# Side-chain recognition between a minibinder and YgiN

The target was the quinol monooxygenase YgiN from Parasphingorhabdus.

Target sequence: MIMVQGWVEIAEQDFATIRPAVADMMKTSASEPGCLHYSFSQDAARPDLFHIVERWKSEADLNAHFQTEHMARFNAALASVKIGKMDVRMYEGEEVRVMMQS

Starting minibinder sequence: GLLIELGMNQFPILKFLSEQDDRDLAKEFADANLELHKNPTDDEIREIKAKLRRALKRIRDIAEEAAADDDDESTKRVLRIVKRLIKKLDQ

The predicted pose of the binder on its target:
Amino acid sequence: MIMVQGWVEIAEQDFATIRPAVADMMKTSASEPGCLHYSFSQDAARPDLFHIVERWKSEADLNAHFQTEHMARFNAALASVKIGKMDVRMYEGEEVRVMMQS
Amino acid sequence: GLLIELGMNQFPILKFLSEQDDRDLAKEFADANLELHKNPTDDEIREIKAKLRRALKRIRDIAEEAAADDDDESTKRVLRIVKRLIKKLDQ
């Protein structure tokens, strides 16, 4: 299992312009057969800070994700806004246990 | 393959161009990449690859100038990425 975790700074007004593209990216990525989780979330205390969490079955599935039309469409939308500081990391590992689930 | 390389590296390139305040070039590069996903004909693929190569050469030139002015490791990485992509397009 592959986990991608990080954060990015995008001015709140710039994020507002790409919000529909972000929503589309989340929805279409979540439909990929190798995608276990895909989220892009505004920080509750920092309106210009966005957290990234993704889980993939394998690195091959993450590589397939990079080749998708929705990735290219999302990147085309990102070309219109200023991207600030960021830190994004890839981890390989397995779930230890389910702690809570509804 | 070329689509994997473009997908993996498009964001670092877009971030670099954002830092250079070059929205027109960022859009040119990203839009050309998106065109590859719209079932292009062989003639269209050749034209799209030519657009990508032109954009990447301009990005390379900007990154070379930026690296000369500022010894920033992230700029050097973008330069290496862009040079590799240009080489792949020549194949």

All structures and binding outcomes described here were computed, and none was measured in an experiment.

## The binder's two helices and the target's Phe66 to Ser80 stretch

In terms of binding the target, the first step, H37N, was predicted to make the binder far inferior to the starting design. His37, on the binder's second helix, had made a hydrogen bond to the backbone of the target's Gln67 and rested against Gln67, Thr68, Glu69 and Ala72. Asn37 kept only the contact with Ala72, while the binder's Lys38 settled against Glu69. Asparagine is polar but shorter than histidine, and it probably lacked the reach to engage the target loop that carries Thr68 and Glu69. The starting sequence remained the working design.

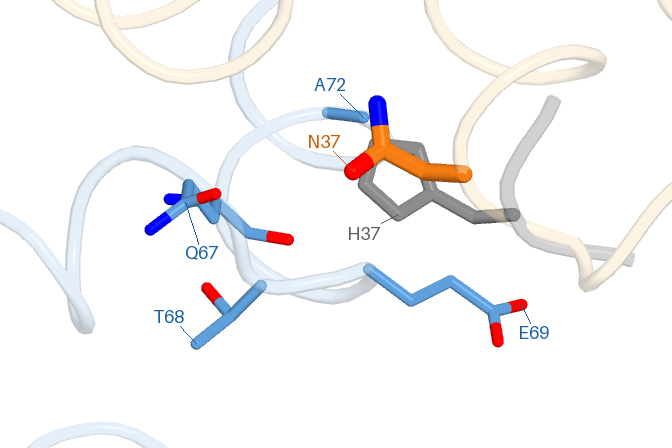
The H37N change, with the old side chain in gray, the new one in orange, and target residues Gln67, Thr68, Glu69 and Ala72 in blue. Only one of the repeated predictions is pictured each time, with dashes for its possible hydrogen bonds; the text counts only contacts that most of the models share.

With R23A in the binder, the computed verdict was that binding held steady. Arg23, on the second helix, had only grazed the target's Ala79 and Ser80, and Ala23 made no lasting contact with the target. Removing a long, charged side chain at no evident cost suggested that it had contributed little to the interface. The change was not kept.

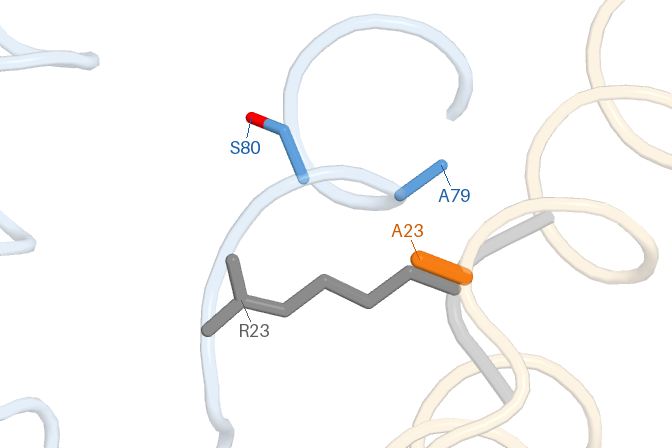
The R23A change beside target residues Ala79 and Ser80.

Put simply, L14H was expected to make the binder stick to the target far less tightly. Leu14, on the first helix, had lain against the target's Asn75. The variant could not be placed reliably on the target, so there were no new contacts to interpret. One possible explanation is that a rigid, polar imidazole ring fitted poorly in a space that had accepted an aliphatic side chain. The working design retained leucine.

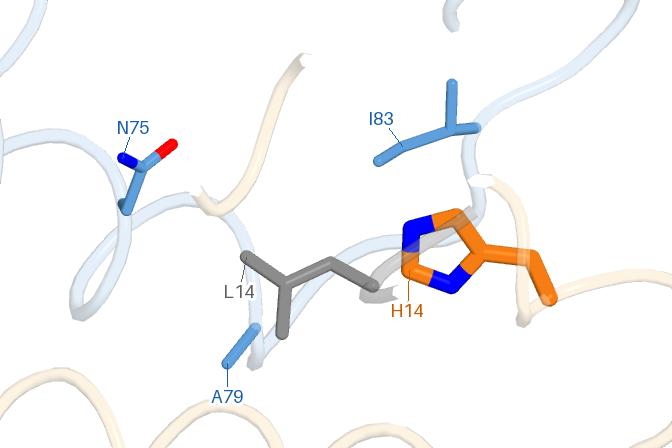
The L14H variant laid onto the earlier design's pose, with target residues Asn75, Ala79 and Ile83.

The G7Y variant, set against the working design, was modelled as a weaker binder. Gly7, on the first helix, had made only glancing contact with the target's Phe66, and Tyr7 lay against Gln67 instead. Replacing glycine often stabilizes a helix, and an aromatic ring might seem a natural partner for phenylalanine, but no such pairing appeared. The bulky ring may have hindered the close approach that glycine allowed. Gly7 stayed.

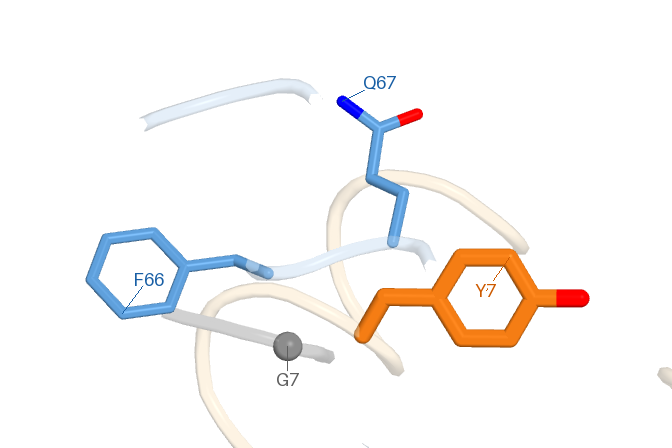
The G7Y change beside target residues Phe66 and Gln67.

For predicted binding, A26R left the binder far inferior to the working design. The methyl group of Ala26, on the second helix, had met the target's Ala79. With arginine there, no dependable arrangement of the complex emerged. Facing alanines let two helices come very close, so a long, charged side chain plausibly found too little room. The change was discarded.

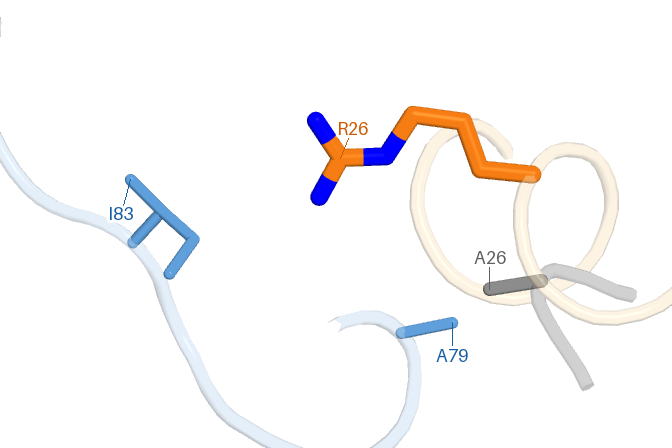
The A26R change beside target residues Ala79 and Ile83.

The modelled verdict on H37R was that binding stayed about level. The binder's Arg37 lay against the target's Glu69, giving up histidine's hydrogen bond to the Gln67 backbone and its packing with Gln67, Thr68 and Ala72. Elsewhere, the binder's Lys15 gained contact with the target's Lys85, and its Lys38 with Glu69. The hydrogen bond was thus apparently replaceable. Unlike asparagine, arginine may have compensated by carrying a positive, polar group as far as the acidic loop. The working design kept His37.

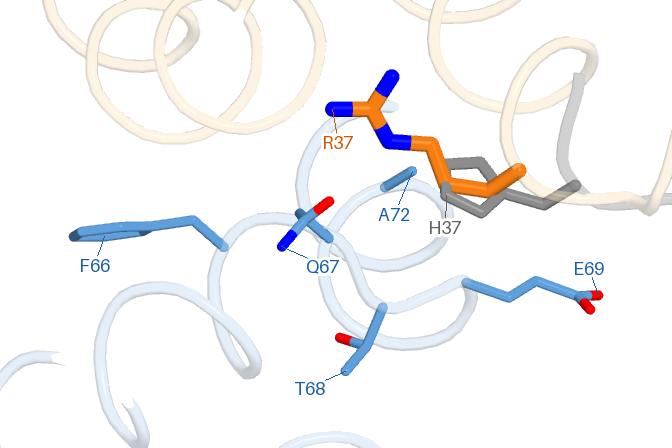
The H37R change beside target residues Phe66, Gln67, Thr68, Glu69 and Ala72.

In plain terms, A30Q was predicted to loosen the binder's hold greatly. Ala30, on the second helix, had sat against the target's Ala76, whereas Gln30 spread across Asn75, Ala76 and Ala79. The surrounding contacts shifted too. The binder's Gln10 gained a hydrogen bond to Asn75, and its Leu14 moved from Asn75 to Leu78 and Ile83. The binder's Phe11 and His37 lost the target's Ile83 and Thr68, respectively. Glutamine probably acted as a wedge between closely spaced helices, touching more of the target while spoiling the overall fit. Ala30 was retained.

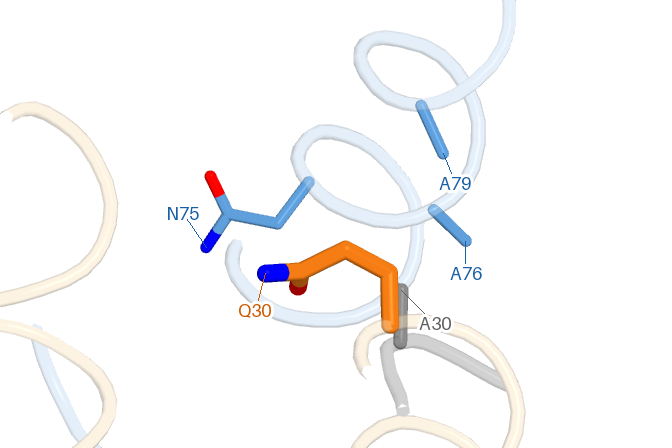
The A30Q change beside target residues Asn75, Ala76 and Ala79.

## The target's helical surface around Asn63 and Met71

Compared with the working design, the I4L variant was a stronger binder in the prediction. Ile4, near the beginning of the first helix, had touched the target's Gln67. Leu4 kept that contact and also reached Asn63, although the binder's His37 lost its packing against Thr68. The two side chains are isomers, so the gain presumably came from shape. Leucine branches farther from the backbone, which places its methyl groups differently and generally suits a helix better. I4L was carried forward into the working design.

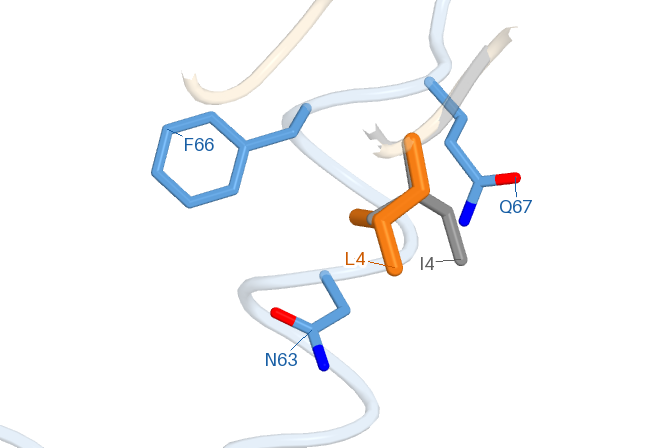
The I4L change beside target residues Asn63, Phe66 and Gln67.

In terms of expected binding, N33W made the binder superior to the working design that already carried Leu4. Asn33, on the second helix, had scarcely reached the target's Ala72, but Trp33 lay across Met71, Ala72 and Asn75. The binder's first helix adjusted as well: Leu3, Leu4 and Phe11 picked up contacts with the target's Gln67, Phe66 and Val88, respectively. Phe11 meanwhile left the target's Leu78 and Ile83, and the binder's Lys15 left Met86. The broad indole ring probably covered a partly nonpolar surface that asparagine had left open. The working design now carried I4L+N33W.

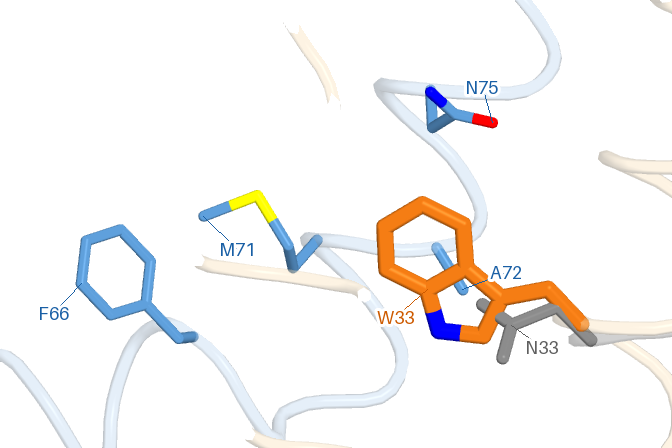
The N33W change beside target residues Phe66, Met71, Ala72 and Asn75.

## The binder's amino terminus and first helix

For F11M, the computed verdict was that binding worsened. The binder's Phe11 had rested on Met86 and Val88 in a target strand. Met11 held on to Met86 but exchanged Val88 for Leu78. The binder's Lys15 moved from the target's Gly84 to Met86, its Ser18 stopped packing against Ile83, and its Ala26 regained Ala79. Methionine is also hydrophobic, so the loss suggested that the strand was better served by a flat, rigid ring than by a narrow, flexible chain. Phe11 stayed.

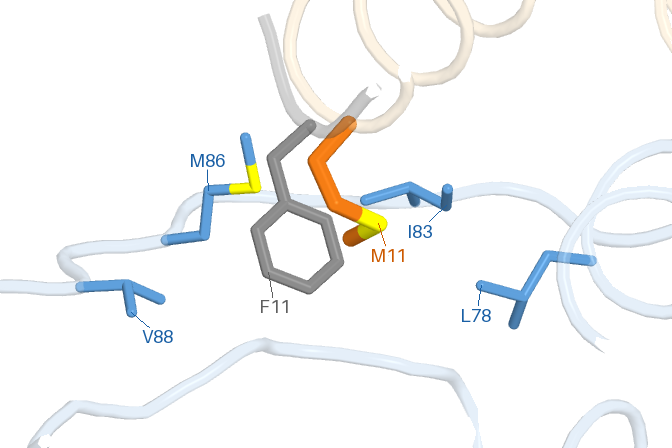
The F11M change beside target residues Leu78, Ile83, Met86 and Val88.

Simply stated, G1N left the modelled binder sticking about as tightly as before. Gly1, at the binder's amino terminus, had no persistent contact with the target, while Asn1 formed a hydrogen bond to the target's Gln67. A bond at a chain end competes with water and restrains a mobile residue, which may explain why this one brought no clear benefit. The change was not adopted.

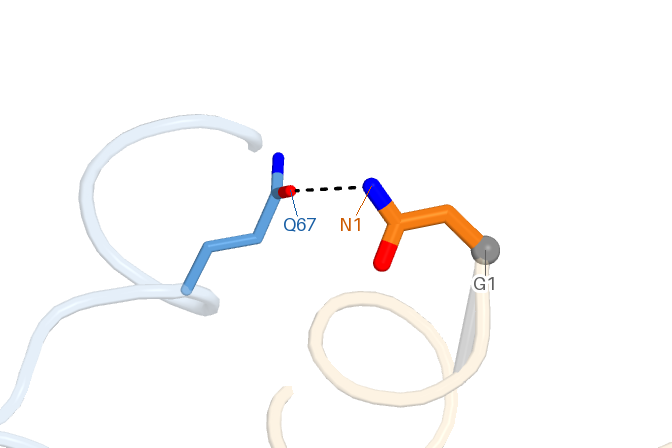
The G1N change beside target residue Gln67.

The L3I variant, set beside the working design, was predicted to be a weaker binder. Both Leu3 and Ile3 lay against the target's Gln67. The binder's Phe11 lost the target's Val88, while its Ala26 gained Ala79 and its His37 gained a hydrogen bond to the Gln67 backbone. These mixed shifts did not clearly explain the result. As at position 4, however, leucine fared better than isoleucine, perhaps because branching next to the backbone suited this helix less well. Leu3 was kept.

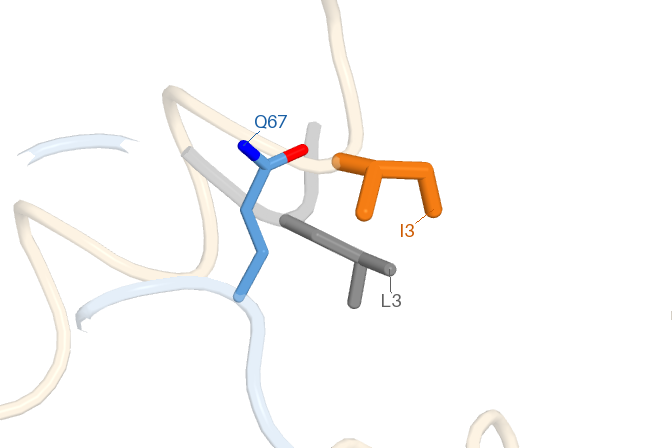
The L3I change beside target residue Gln67.

As far as computed binding went, K15R put the binder on par with the working design. Lys15, on the first helix, had touched the target's Gly84. Arg15 preserved that contact, added Met86, and formed hydrogen bonds to the backbone of Ile83 and Gly84. A guanidinium group is a good partner for backbone carbonyls, but the cost of ordering the side chain and stripping away its water may have cancelled the gain. Lysine remained.

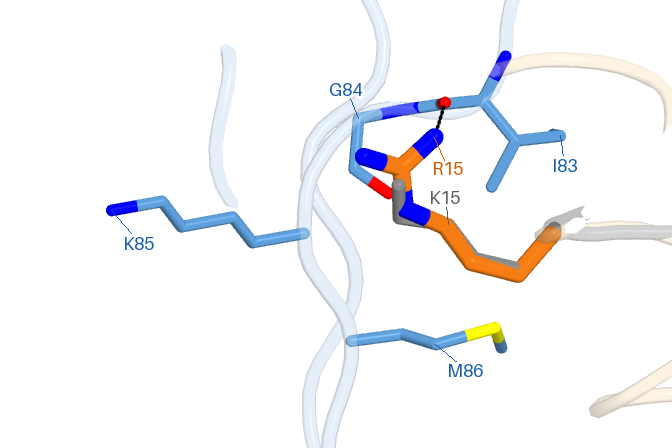
The K15R change beside target residues Ile83, Gly84, Lys85 and Met86.

The predicted verdict on L14A was steady binding. In the working design, Leu14 by now touched the target's Asn75, Leu78 and Ala79, of which Ala14 kept only Leu78. The binder's Gln10 came to lie against the target's Met71 and bonded to its backbone, while the binder's Lys15 traded packing against Gly84 for a backbone hydrogen bond there. These adjustments may have offset the lost surface. Position 14 seemed to tolerate a smaller nonpolar side chain better than a polar ring, although histidine had been tried in an earlier design. Leu14 stayed.

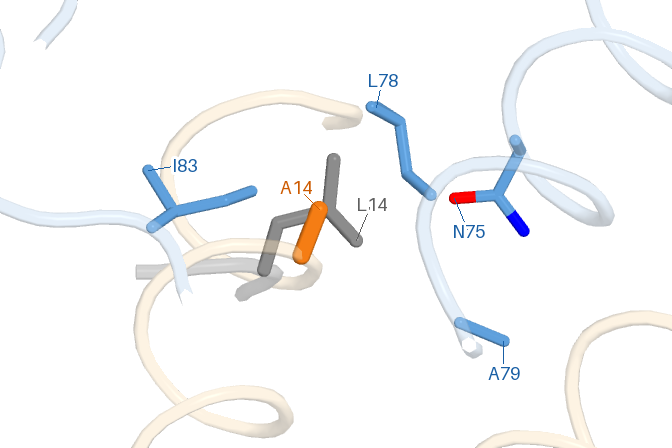
The L14A change beside target residues Asn75, Leu78, Ala79 and Ile83.

## Charged and polar positions in and around the interface

In short, D69R was expected to leave the binder holding the target much as before. The binder's Asp69 lay on its third helix, and neither it nor Arg69 made sustained contact with the target. Reversing the charge probably mattered little because the position was away from the binding surface. The working design was unchanged.

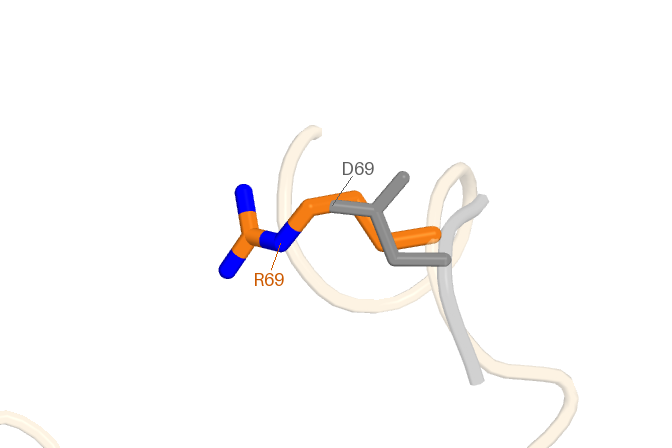
The D69R change, with no target residue close enough to be drawn.

The K38F variant, weighed against the working design, was modelled as a roughly equivalent binder. Lys38, in the loop after the binder's second helix, had formed a salt bridge with the target's Glu69, which Phe38 merely brushed. Ion pairs at the rim of an interface often contribute little because water solvates both partners well, and that may have been the case here. The change was not carried forward.

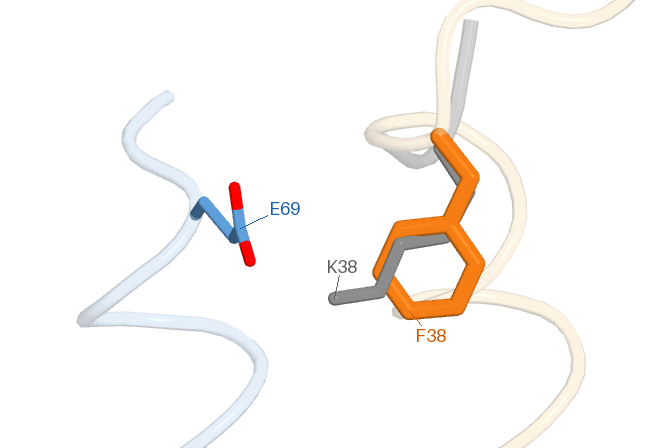
The K38F change beside target residue Glu69.

In terms of predicted affinity, K15E left the binder level with the working design. Where the binder's Lys15 had touched the target's Gly84, Glu15 lay against Met86 and formed a hydrogen bond to its backbone. The binder's Ala26 gained the target's Ala79, and its Phe11 lost Val88. An exposed strand backbone offers both donors and acceptors, which could explain why lysine, arginine and glutamate fared alike despite their different charges. Lys15 was again retained.

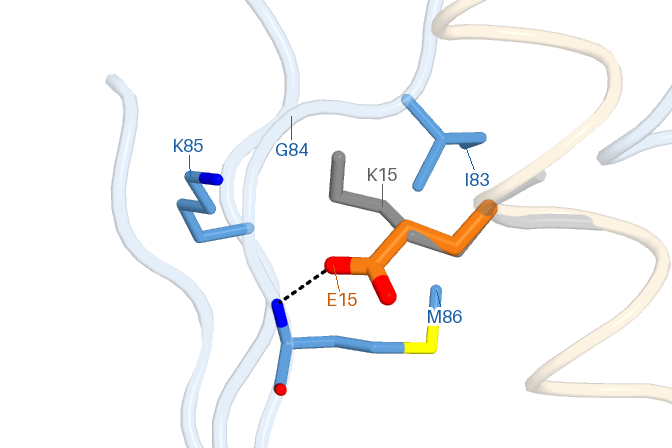
The K15E change beside target residues Ile83, Gly84, Lys85 and Met86.

With H37L, the computed verdict was that binding worsened sharply. In the working design, His37 bonded to the backbone of the target's Thr68 and lay against Thr68 and Glu69. Leu37 only skimmed Gln67, Thr68, Glu69 and Ala72. The binder's Lys38 lost its salt bridge, its Phe11 moved from the target's Val88 to Phe74, and its Ala26 gained Ala79. Since K38F had removed the same salt bridge without evident harm, the likelier cause was the failure of a nonpolar side chain to engage this polar loop. His37 stayed.

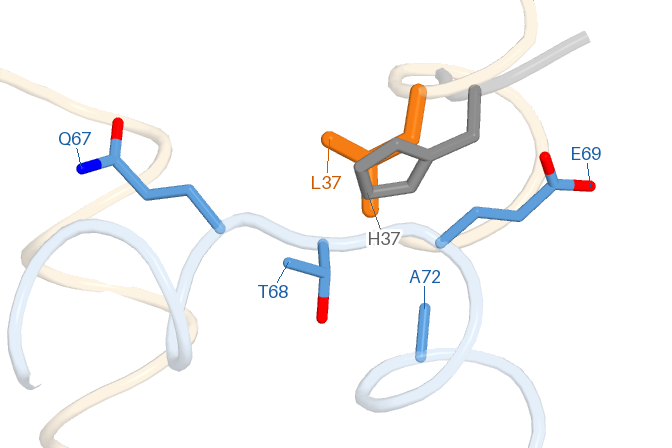
The H37L change beside target residues Gln67, Thr68, Glu69 and Ala72.

## The interface as a whole

The best design carried I4L+N33W. It was predicted to bind far better than the starting design, through an interface that was well defined in the model.

Final sequence: GLLLELGMNQFPILKFLSEQDDRDLAKEFADAWLELHKNPTDDEIREIKAKLRRALKRIRDIAEEAAADDDDESTKRVLRIVKRLIKKLDQ

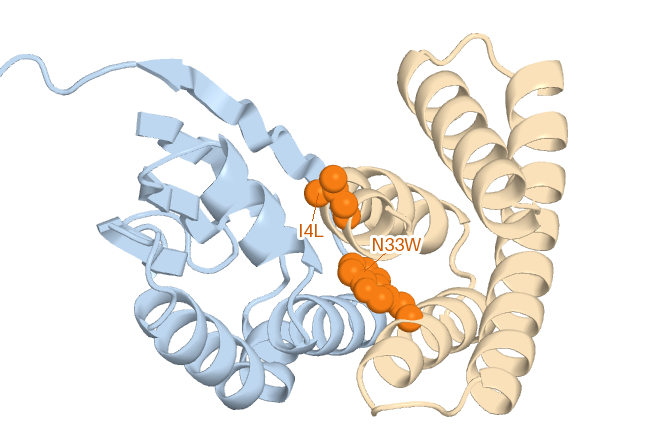
The whole final complex, with the target in pale blue, the binder in pale orange, and the side chains introduced by I4L+N33W as orange spheres.

The predictions favored a binder that covered the target's helical surface and neighboring strand with well-shaped hydrophobic side chains. Leucine was preferred to isoleucine at binder positions 3 and 4, near the target's Asn63, Phe66 and Gln67. Phenylalanine was preferred to methionine at position 11, over the target's Met86 and Val88, and tryptophan to asparagine at position 33, over Met71, Ala72 and Asn75. Position 37 appeared to need a polar side chain able to reach the target's Glu69 loop, with histidine or arginine serving far better than asparagine or leucine. The binder's Met8, Gln10, Ser18 and Leu34 also made contacts, but their preferences were not tested.

The predictions disfavored bulk where the binder's Gly7, Ala26 and Ala30 faced the target, as well as histidine at position 14, where leucine or alanine sufficed. They were largely indifferent to the changes tried at binder positions 1, 15, 23, 38 and 69, even when a hydrogen bond appeared or a salt bridge vanished. Modelled binding improved when nonpolar side chains extended over nearby target surface while the small residues at the closest approaches stayed small.